Researcher: The target is ThiS, the thiamine biosynthesis protein, from Gammaproteobacteria, and the binder is a nanobody. This is the target: MATVAQIYINGESQQLESNVTLAHLLNELGLAGKRLAVELNQEIVPRSTYAEVVLEADDRIEIVQAIGGG
This is the starting nanobody, our first parent: QVQLVETGGGLVQAGGSLRLSCAASGNIDSPNRWGWYRQAPGKQRELVAAITNTGRTIYADSVQGRFTISRDNAKNAVYLQMNSLTPEDTAVYFCNATLYVLEGILKSYDYWGQGTQVTVSS

The two are predicted to dock like this:
């Protein structure tokens, strides 16, 4: 059953439909293509894996701008 | 300053339809997400539908196939077409707009309307 899940982005809650990938989320946040440091549940997510990471309820995502972006 | 104003609520018979509208009273920069939420007495507010800046839509399971979210960027407005209504859809419906800004860290700004009552009678 497809459900709406609650996640946390830099400590702020947001609701998502199930099966949303991290890449999709970043695109909706206006961050596609930006140089970022992204952690999921306190673990670094390599940029090459964003499209393979499916977000789940209670996931905690931390996003910061990477040094040298430009 | 920005205020969101919902319209279109009211009393309708089961099986009927309503269309909710929400417009910003000021200028907001292209929201990343518009949403409709609802809250029935004694329950937590829940997401009903959302539409993103890429045009993707998100629906709660309970409304899938019956409700349609849409937006009009020129009017700075979002809509919810509600068909095949049941008494379980009775709630106050709230409009939401979310803007994300990256300033070293990601910051979010949420705007909420005051809500419009929808009552579906049997």
């Amino acid at each position: 059953m497809a459900t709406v899940a609650q996640i946390y982005i830099n400590g702020e809650s947001q609701q998502l439909e199930s099966n949303v990938t991290l890449a999709h989320l970043l695109n909706e946040l206006g961050l596609a293509g930006k140089r970022l440091a992204v952690e999921l549940n306190q673990e670094i997510v390599p940029r090459s894996t964003y499209a393979e990471v499916v977000l789940e309820a209670d996931d905690r995502i931390e996003i910061v701008q990477a040094i040298g972006g430009g | 300053q920005v205020q969101l104003v919902e319209t279109g609520g009211g009393l309708v018979q089961a099986g009927g339809s309503l269309r909710l509208s929400c417009a910003a009273s000021g200028n907001i920069d292209s929201p990343n997400r518009w949403g409709w939420y609802r809250q029935a007495p004694g329950k937590q507010r829940e997401l009903v539908a959302a539409i993103t800046n890429t045009g993707r839509t998100i629906y709660a399971d309970s409304v899938q196939g019956r409700f349609t979210i849409s937006r009009d960027n020129a009017k700075n407005a979002v809509y919810l077409q509600m068909n095949s209504l049941t008494p379980e859809d009775t709630a106050v419906y709230f409009c939401n707009a979310t803007l994300y800004v990256l300033e070293g860290i990601l910051k979010s700004y949420d705007y909420w309307g005051q809500g419009t009552q929808v009552t579906v009678s049997s």
Which surfaces meet?

Modeller: In the starting model, CDR1 and CDR2 sit near Q14, Q15 and E28 of ThiS. N32 and R33 hydrogen-bond to the backbones of E28 and Q15, T52 packs against E28, and framework L47 covers V4 and Q15. CDR3 supplies Y100 at Q14 and L29, L102 at L31 and Q65, G104 pairing backbone to backbone with Q65, I105 on V64, and L106 on L31 and I63. Everything here is computed, not measured: both the structures and the effect of each mutant come from a structure prediction model, the effects from its interface score. Whether any of these nanobodies really binds is unknown.

Researcher: Start in CDR3 with L102Y. The leucine packs on the target's L31 and Q65. What does tyrosine do there?

Modeller: Predicted affinity decreases, so the parent stays. The mutant's interface isn't modelled reliably enough to read new contacts. A plausible reason is that tyrosine is bulkier and more polar than the leucine that rests on L31.

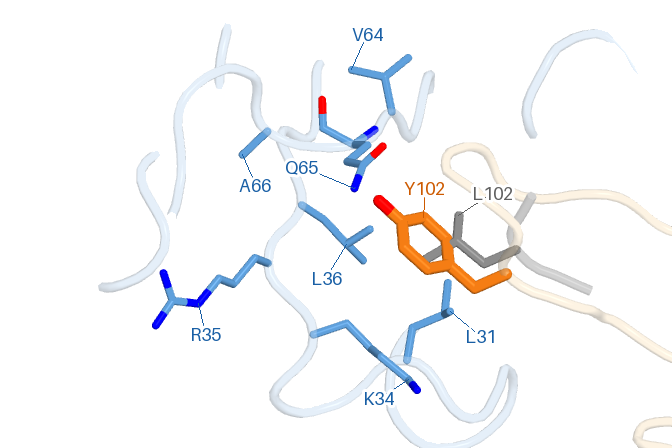
L102Y in close-up, with the old side chain in gray, the new one in orange and target residues, including L31 and Q65, in blue. The close-ups each come from a single predicted structure, whose polar contacts are dashed; the text counts only contacts that most of the models share.

Researcher: Next, a triple mutant: T52M, T57A and Y100A. T52 packs on E28, T57 only grazes E17, and Y100 hydrogen-bonds to Q14 while packing on L29. What happens?

Modeller: The combination is predicted to be deleterious, and the parent is kept. No dependable contacts can be assigned to the new residues. Alanine lacks both the ring and the hydroxyl of Y100, which may contribute, but three substitutions changed together and the loss can't be pinned on one.

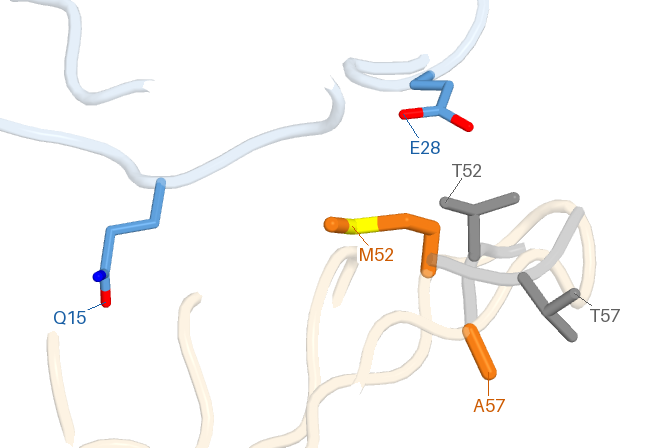
T52M and T57A in close-up, with Q15 and E28 of the target.

Researcher: Now L102Y again, this time with G104D. L102 has the same contacts as before, and G104 pairs with Q65 through its backbone. Does the pair behave differently?

Modeller: Predicted binding is again weaker than the parent's, which remains in place. The placement is too uncertain to say whether the Q65 pairing survives. L102Y was already unfavorable alone, so the share owed to G104D, which adds a charged side chain where there was none, stays open.

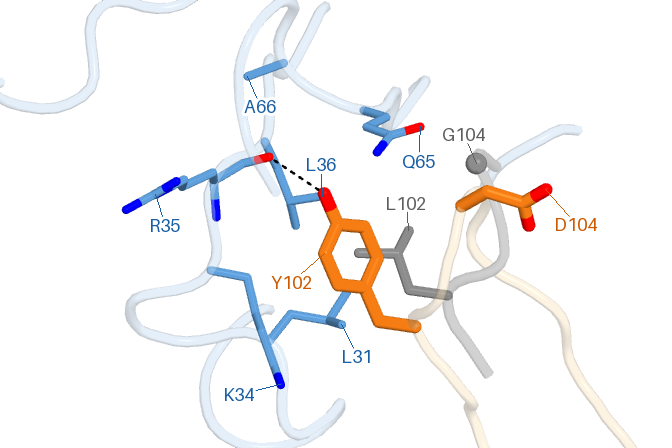
L102Y and G104D in close-up, near L31 and Q65 of the target.

Researcher: Take Y100 by itself, as Y100R. The tyrosine offers a hydrogen bond to Q14 and a ring against L29. Can arginine replace it?

Modeller: Not according to the prediction: the substitution is expected to reduce affinity, and the parent is unchanged. The model doesn't settle on a clear set of contacts for R100. Arginine can hydrogen-bond, but it brings a charge and no aromatic ring to L29, a likely drawback.

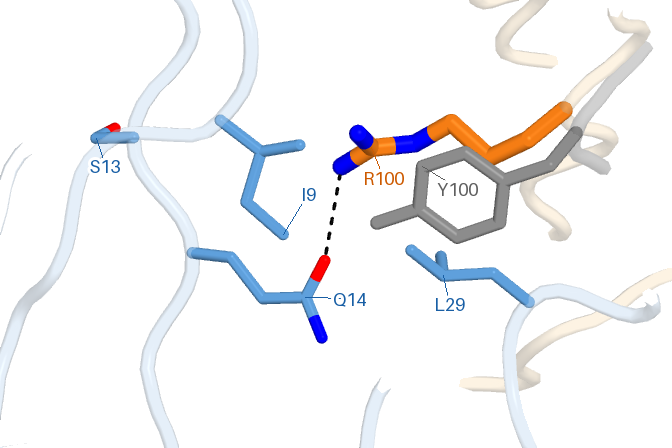
Y100R in close-up, with I9, Q14 and L29 of the target.

Researcher: Over to CDR2, with I58E. The isoleucine lies close to E17 but makes only slight contact. Is there room for a charge?

Modeller: The mutant is predicted to destabilize the complex, so I58 stays in the parent. Its own interface is poorly defined, but charge offers a simple explanation: a glutamate here would sit near another negative residue, the target's E17.

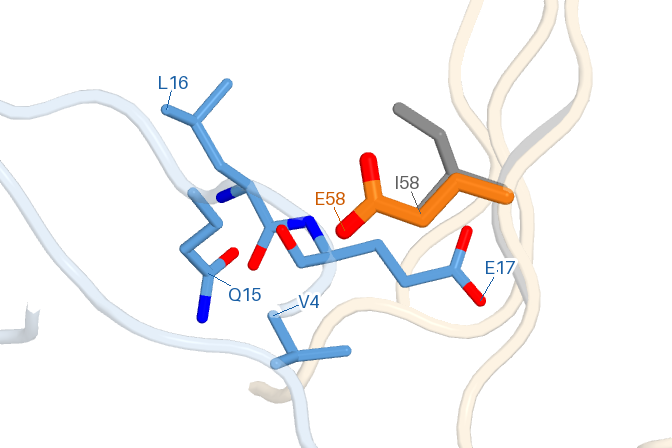
I58E laid onto the earlier design's pose, with V4, L16 and E17 of the target.

Researcher: A double mutant in CDR3: I105T with D110K. I105 packs on V64, while D110 has no lasting contact with ThiS. What comes of it?

Modeller: Predicted affinity increases, and this pair becomes the new parent. T105 now hydrogen-bonds to N10 and to the backbone of I63, and K110 lightly brushes E12 and S13. Threonine's hydroxyl allows bonds that isoleucine's side chain can't make, and lysine puts a positive charge near E12. The two weren't separated, so the gain belongs to the pair.

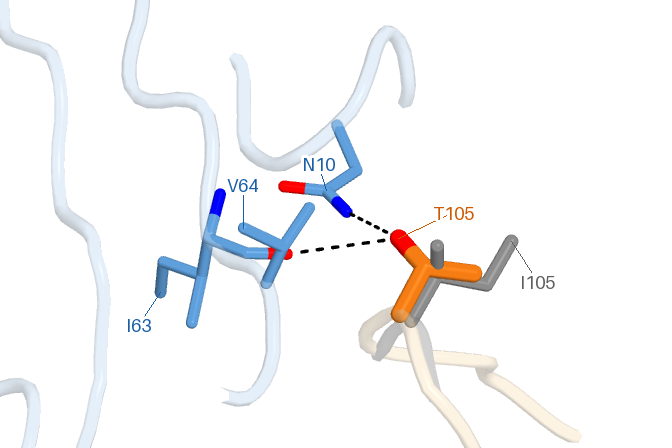
I105T in close-up, with N10, I63 and V64 of the target.

Researcher: On that parent, G104I and K110Y together. G104 bonds to Q65 through its backbone, and K110 has its light contact with E12 and S13. How does the mutant fare?

Modeller: Much worse: predicted binding is far weaker, and the parent holds. The contacts can't be trusted in detail. Isoleucine adds bulk at a position that had no side chain, and K110Y removes a positive charge. Either could matter, and the result doesn't divide the blame.

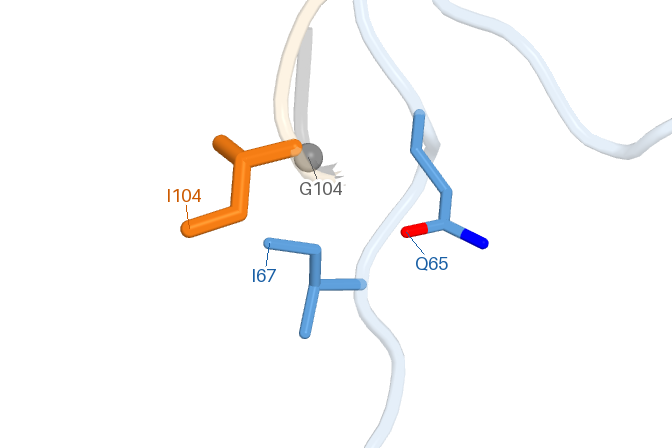
G104I in close-up, with Q65 and I67 of the target.

Researcher: Back to position 58 with a mild change, I58V. In the current parent the isoleucine packs on L16. Does losing one carbon matter?

Modeller: It does, and the substitution is predicted to be beneficial, so V58 joins the parent. The valine packs on V4, L16 and E17. It stays hydrophobic, unlike the glutamate tried earlier, and its smaller size may suit this spot better.

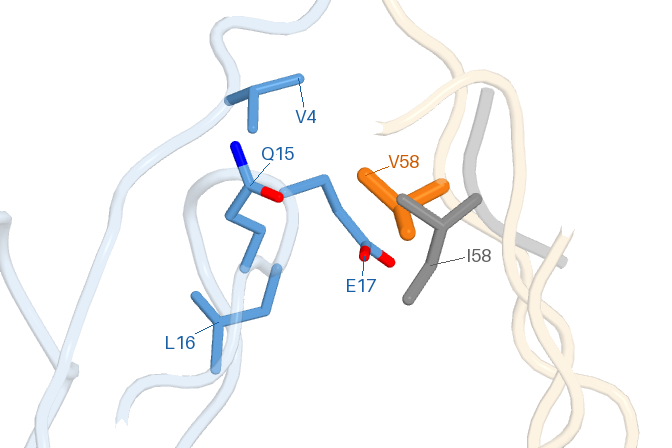
I58V in close-up, with V4, L16 and E17 of the target.

Researcher: Then R33T plus T54N. R33 packs on and hydrogen-bonds to Q14, and also bonds to the backbone of Q15. T54 hydrogen-bonds to H24 and E28 and packs on E28. What if both change?

Modeller: The double mutant is predicted to destabilize the complex strongly, and the parent is retained. Its new contacts remain unresolved. Threonine is much shorter than arginine and may reach less of Q14, but the change at T54 could equally be responsible.

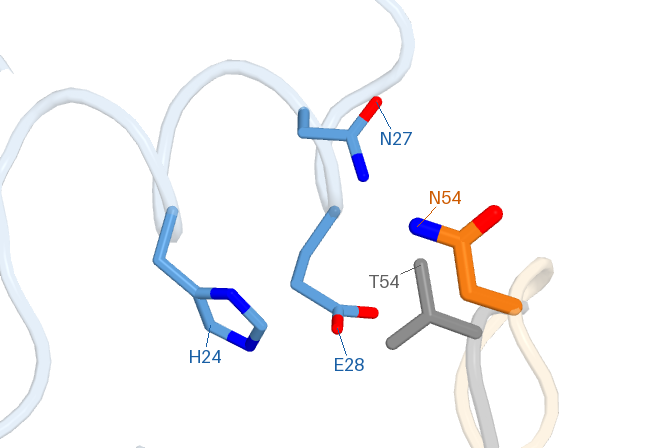
T54N in close-up, with H24, N27 and E28 of the target.

Researcher: Two hydrophobic swaps in CDR3, L102F and L106V. L102 packs on L31, K34, L36 and Q65, and L106 on L31 and I63. Is keeping them greasy enough?

Modeller: Apparently not, since predicted affinity drops sharply and both leucines stay in the parent. No firm contacts emerge for F102 or V106. One residue grew and the other shrank, so size may matter here as well as polarity, though which swap does the harm is unknown.

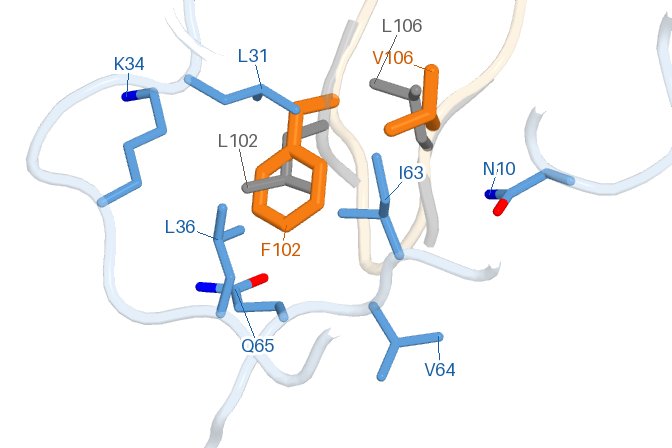
L102F and L106V in close-up, with L31, L36, I63 and Q65 of the target.

Researcher: R33 alone now, as R33I. That gives up the arginine's hydrogen bonds to Q14 and to the backbone of Q15. Is the cost visible?

Modeller: On balance, no: the mutant is expected to enhance affinity and becomes the parent. I33 still packs on Q14. Nearby, N32 packs on L29, L47 keeps V4 covered, and T54 gains a backbone hydrogen bond to E28, while N53 loses contacts with E28 and R56 leaves V20. Perhaps an uncharged, hydrophobic residue is easier to bury here than arginine.

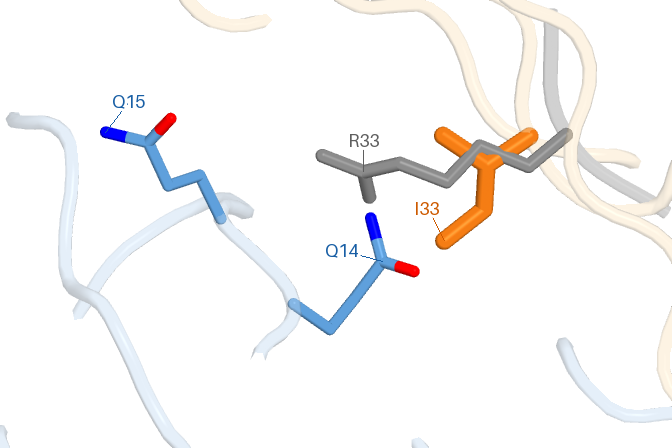
R33I in close-up, with Q14 and Q15 of the target.

Researcher: Next is T54P. The threonine packs on E28 and hydrogen-bonds to it through both side chain and backbone. What survives?

Modeller: Only the packing, and predicted binding is weaker, so T54 stays. R56 gains a salt bridge with E28 and I33 reaches L16, but V58 lets go of L16. Proline has neither a side-chain hydroxyl nor a backbone NH to offer, which fits the lost hydrogen bonds.

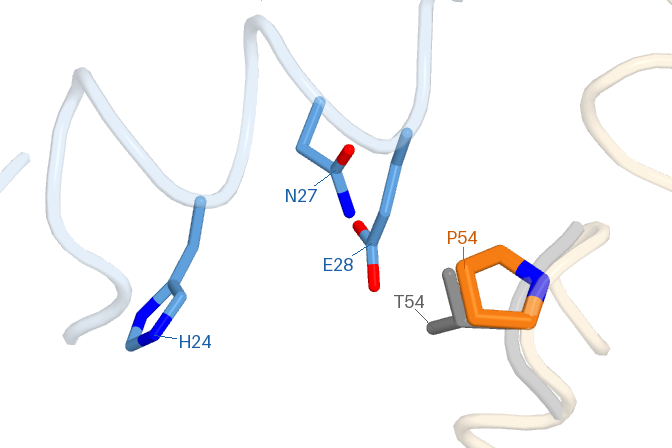
T54P in close-up, with H24, N27 and E28 of the target.

Researcher: R56N and Y100F together. R56 forms a salt bridge with E17 and contacts H24. Y100 packs on I9 and L29 and hydrogen-bonds to Q14. Can they be trimmed?

Modeller: The pair is predicted to be strongly deleterious, and the parent is unchanged. N56 hydrogen-bonds to H24 and E28 but has no charge to pair with E17. F100 keeps I9 and L29 but loses the bond to Q14. N32 also drops its contacts with E28 and L29. Both substitutions remove a polar interaction, and their effects can't be separated.

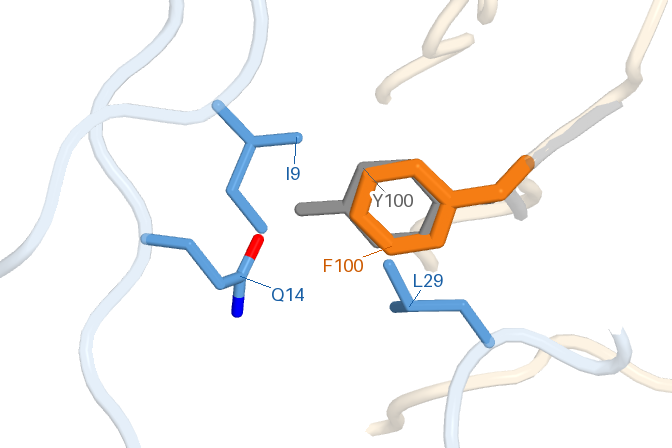
Y100F in close-up, with I9, Q14 and L29 of the target.

Researcher: A triple mutant: N53I, T98S and L99Y. N53 has a backbone hydrogen bond to E28, T98 grazes Q14, and L99 makes no stable contact. What is the effect?

Modeller: The complex is predicted to be stabilized, and all three substitutions enter the parent. I53 now packs on E28, S98 still only grazes Q14, and Y99 remains without a stable contact. Y100 gains packing on Q14. The new I53 contact may help, but the improvement can't be assigned to any one change.

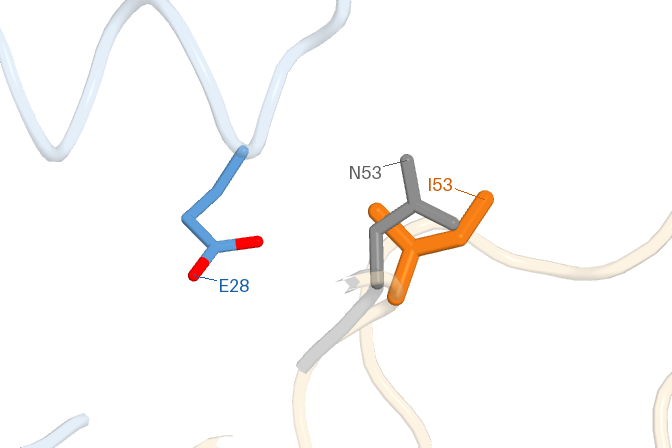
N53I in close-up, with E28 of the target.

Researcher: Now L106Q alone. The leucine packs on L31 and I63, and its backbone bonds to N10 and I63. Would a polar side chain be tolerated?

Modeller: Predicted affinity falls steeply, so L106 stays. The whole pose shifts, and Q106 has no stable contact left. N32 moves from E28 to the backbone of L29, and I53 and T54 lose contacts with E28. A polar glutamine is probably a poor match for hydrophobic L31 and I63.

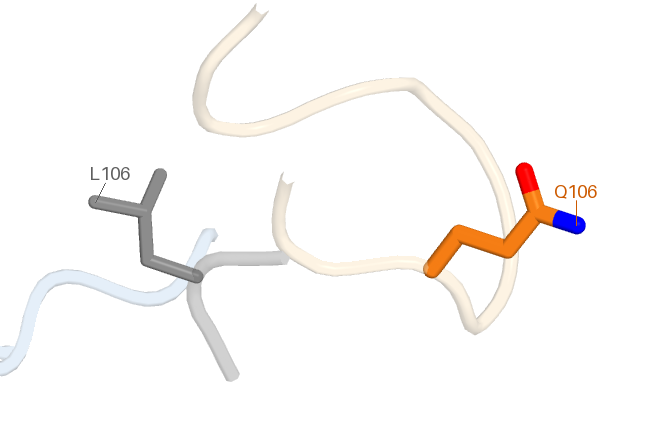
L106Q in close-up, the old binder laid onto the new pose, with no target residue close enough to be drawn.

Researcher: What about Y59A? That tyrosine only skims V4.

Modeller: The substitution is predicted to be neutral, and the parent keeps its tyrosine. A59 skims V4 in much the same way. With so little contact to begin with, there was little to lose.

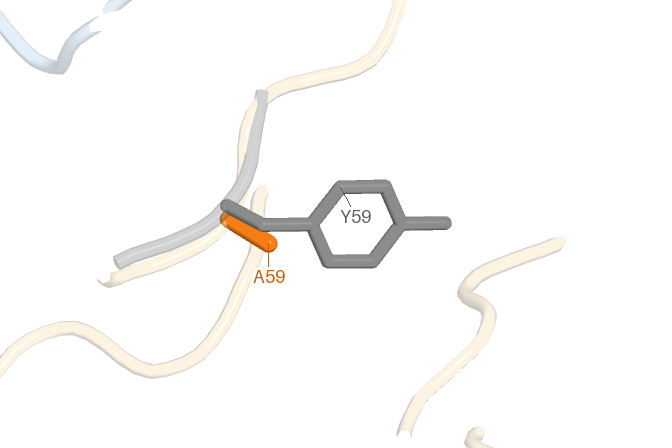
Y59A in close-up, with no target residue close enough to be drawn.

Researcher: Then T54Y with Y59F. T54 has its packing and hydrogen bonds at E28, and Y59 its slight touch on V4. Does a larger residue at 54 gain anything?

Modeller: It reaches N27 as well as E28, yet predicted binding is weaker and the parent stands. Y54 loses threonine's hydrogen bonds, and I53 no longer packs on E28. Those losses may outweigh the added surface. Y59F was changed too, though its contact hardly differs.

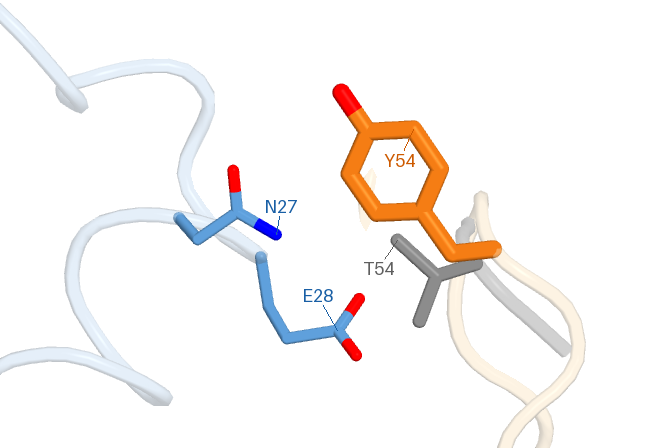
T54Y in close-up, with N27 and E28 of the target.

Researcher: Last, T52A. The threonine hydrogen-bonds to E28 and packs on it. Is the hydroxyl needed?

Modeller: It seems to help: the mutant is predicted to be deleterious, and T52 stays. A52 still packs on E28 but can't make the side-chain hydrogen bond. I53 and T54 also lose contacts there, and V58 leaves T3, while R56 gains a salt bridge with E28.

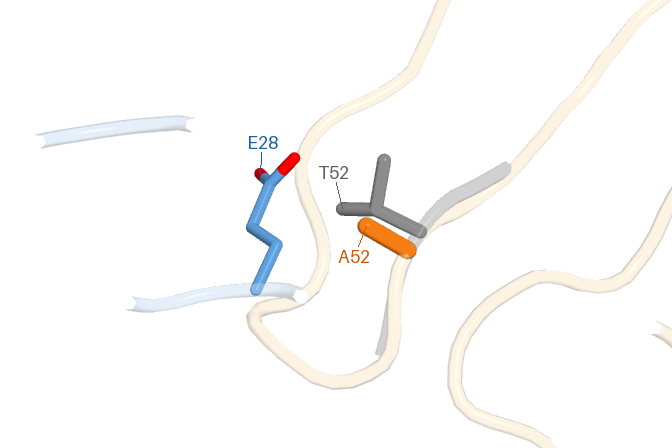
T52A in close-up, with E28 of the target.

Researcher: So which design stands at the end?

Modeller: The parent from the N53I, T98S and L99Y mutant, which also carries I105T, D110K, I58V and R33I. Its predicted affinity is far higher than the starting design's, and its interface is modelled with confidence. This is its sequence: QVQLVETGGGLVQAGGSLRLSCAASGNIDSPNIWGWYRQAPGKQRELVAAITITGRTVYADSVQGRFTISRDNAKNAVYLQMNSLTPEDTAVYFCNASYYVLEGTLKSYKYWGQGTQVTVSS

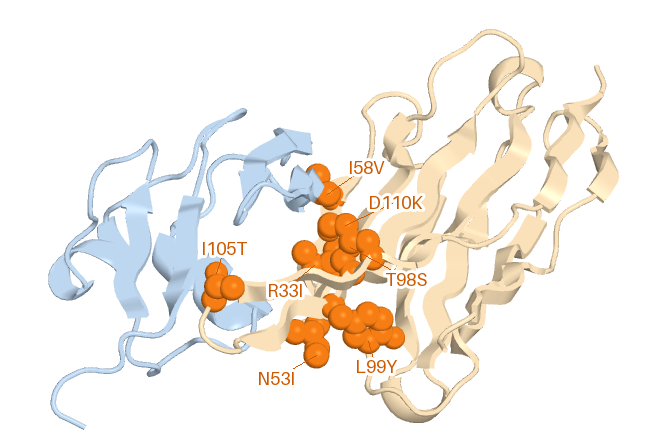
The whole final complex, with the target in pale blue, the binder in pale orange and the side chains that differ from the start as orange spheres.

Researcher: What does ThiS want from a binder, then?

Modeller: The predictions favor three things. Around E28, they favor small hydroxyl residues at 52 and 54: T52A removes a hydrogen bond and scores worse, and so does every replacement tried at 54, though only proline was tested there alone. Beside Q14, L16 and V4, they favor modest hydrophobic residues, isoleucine at 33 and valine at 58, and disfavor glutamate at 58. In CDR3, they favor leucine at 102 and 106, against L31 and its neighbors, with tyrosine at 102 and glutamine at 106 each unfavorable alone.

Y100 appears to need both its ring and its hydroxyl, although only arginine was tested there by itself. T105 with K110, and I53 with its two partners, are favorable as groups. G104 is best left as glycine and R56 as arginine, more tentatively, because their replacements were only tried in combination. Position 59 looks free to vary, at least to alanine.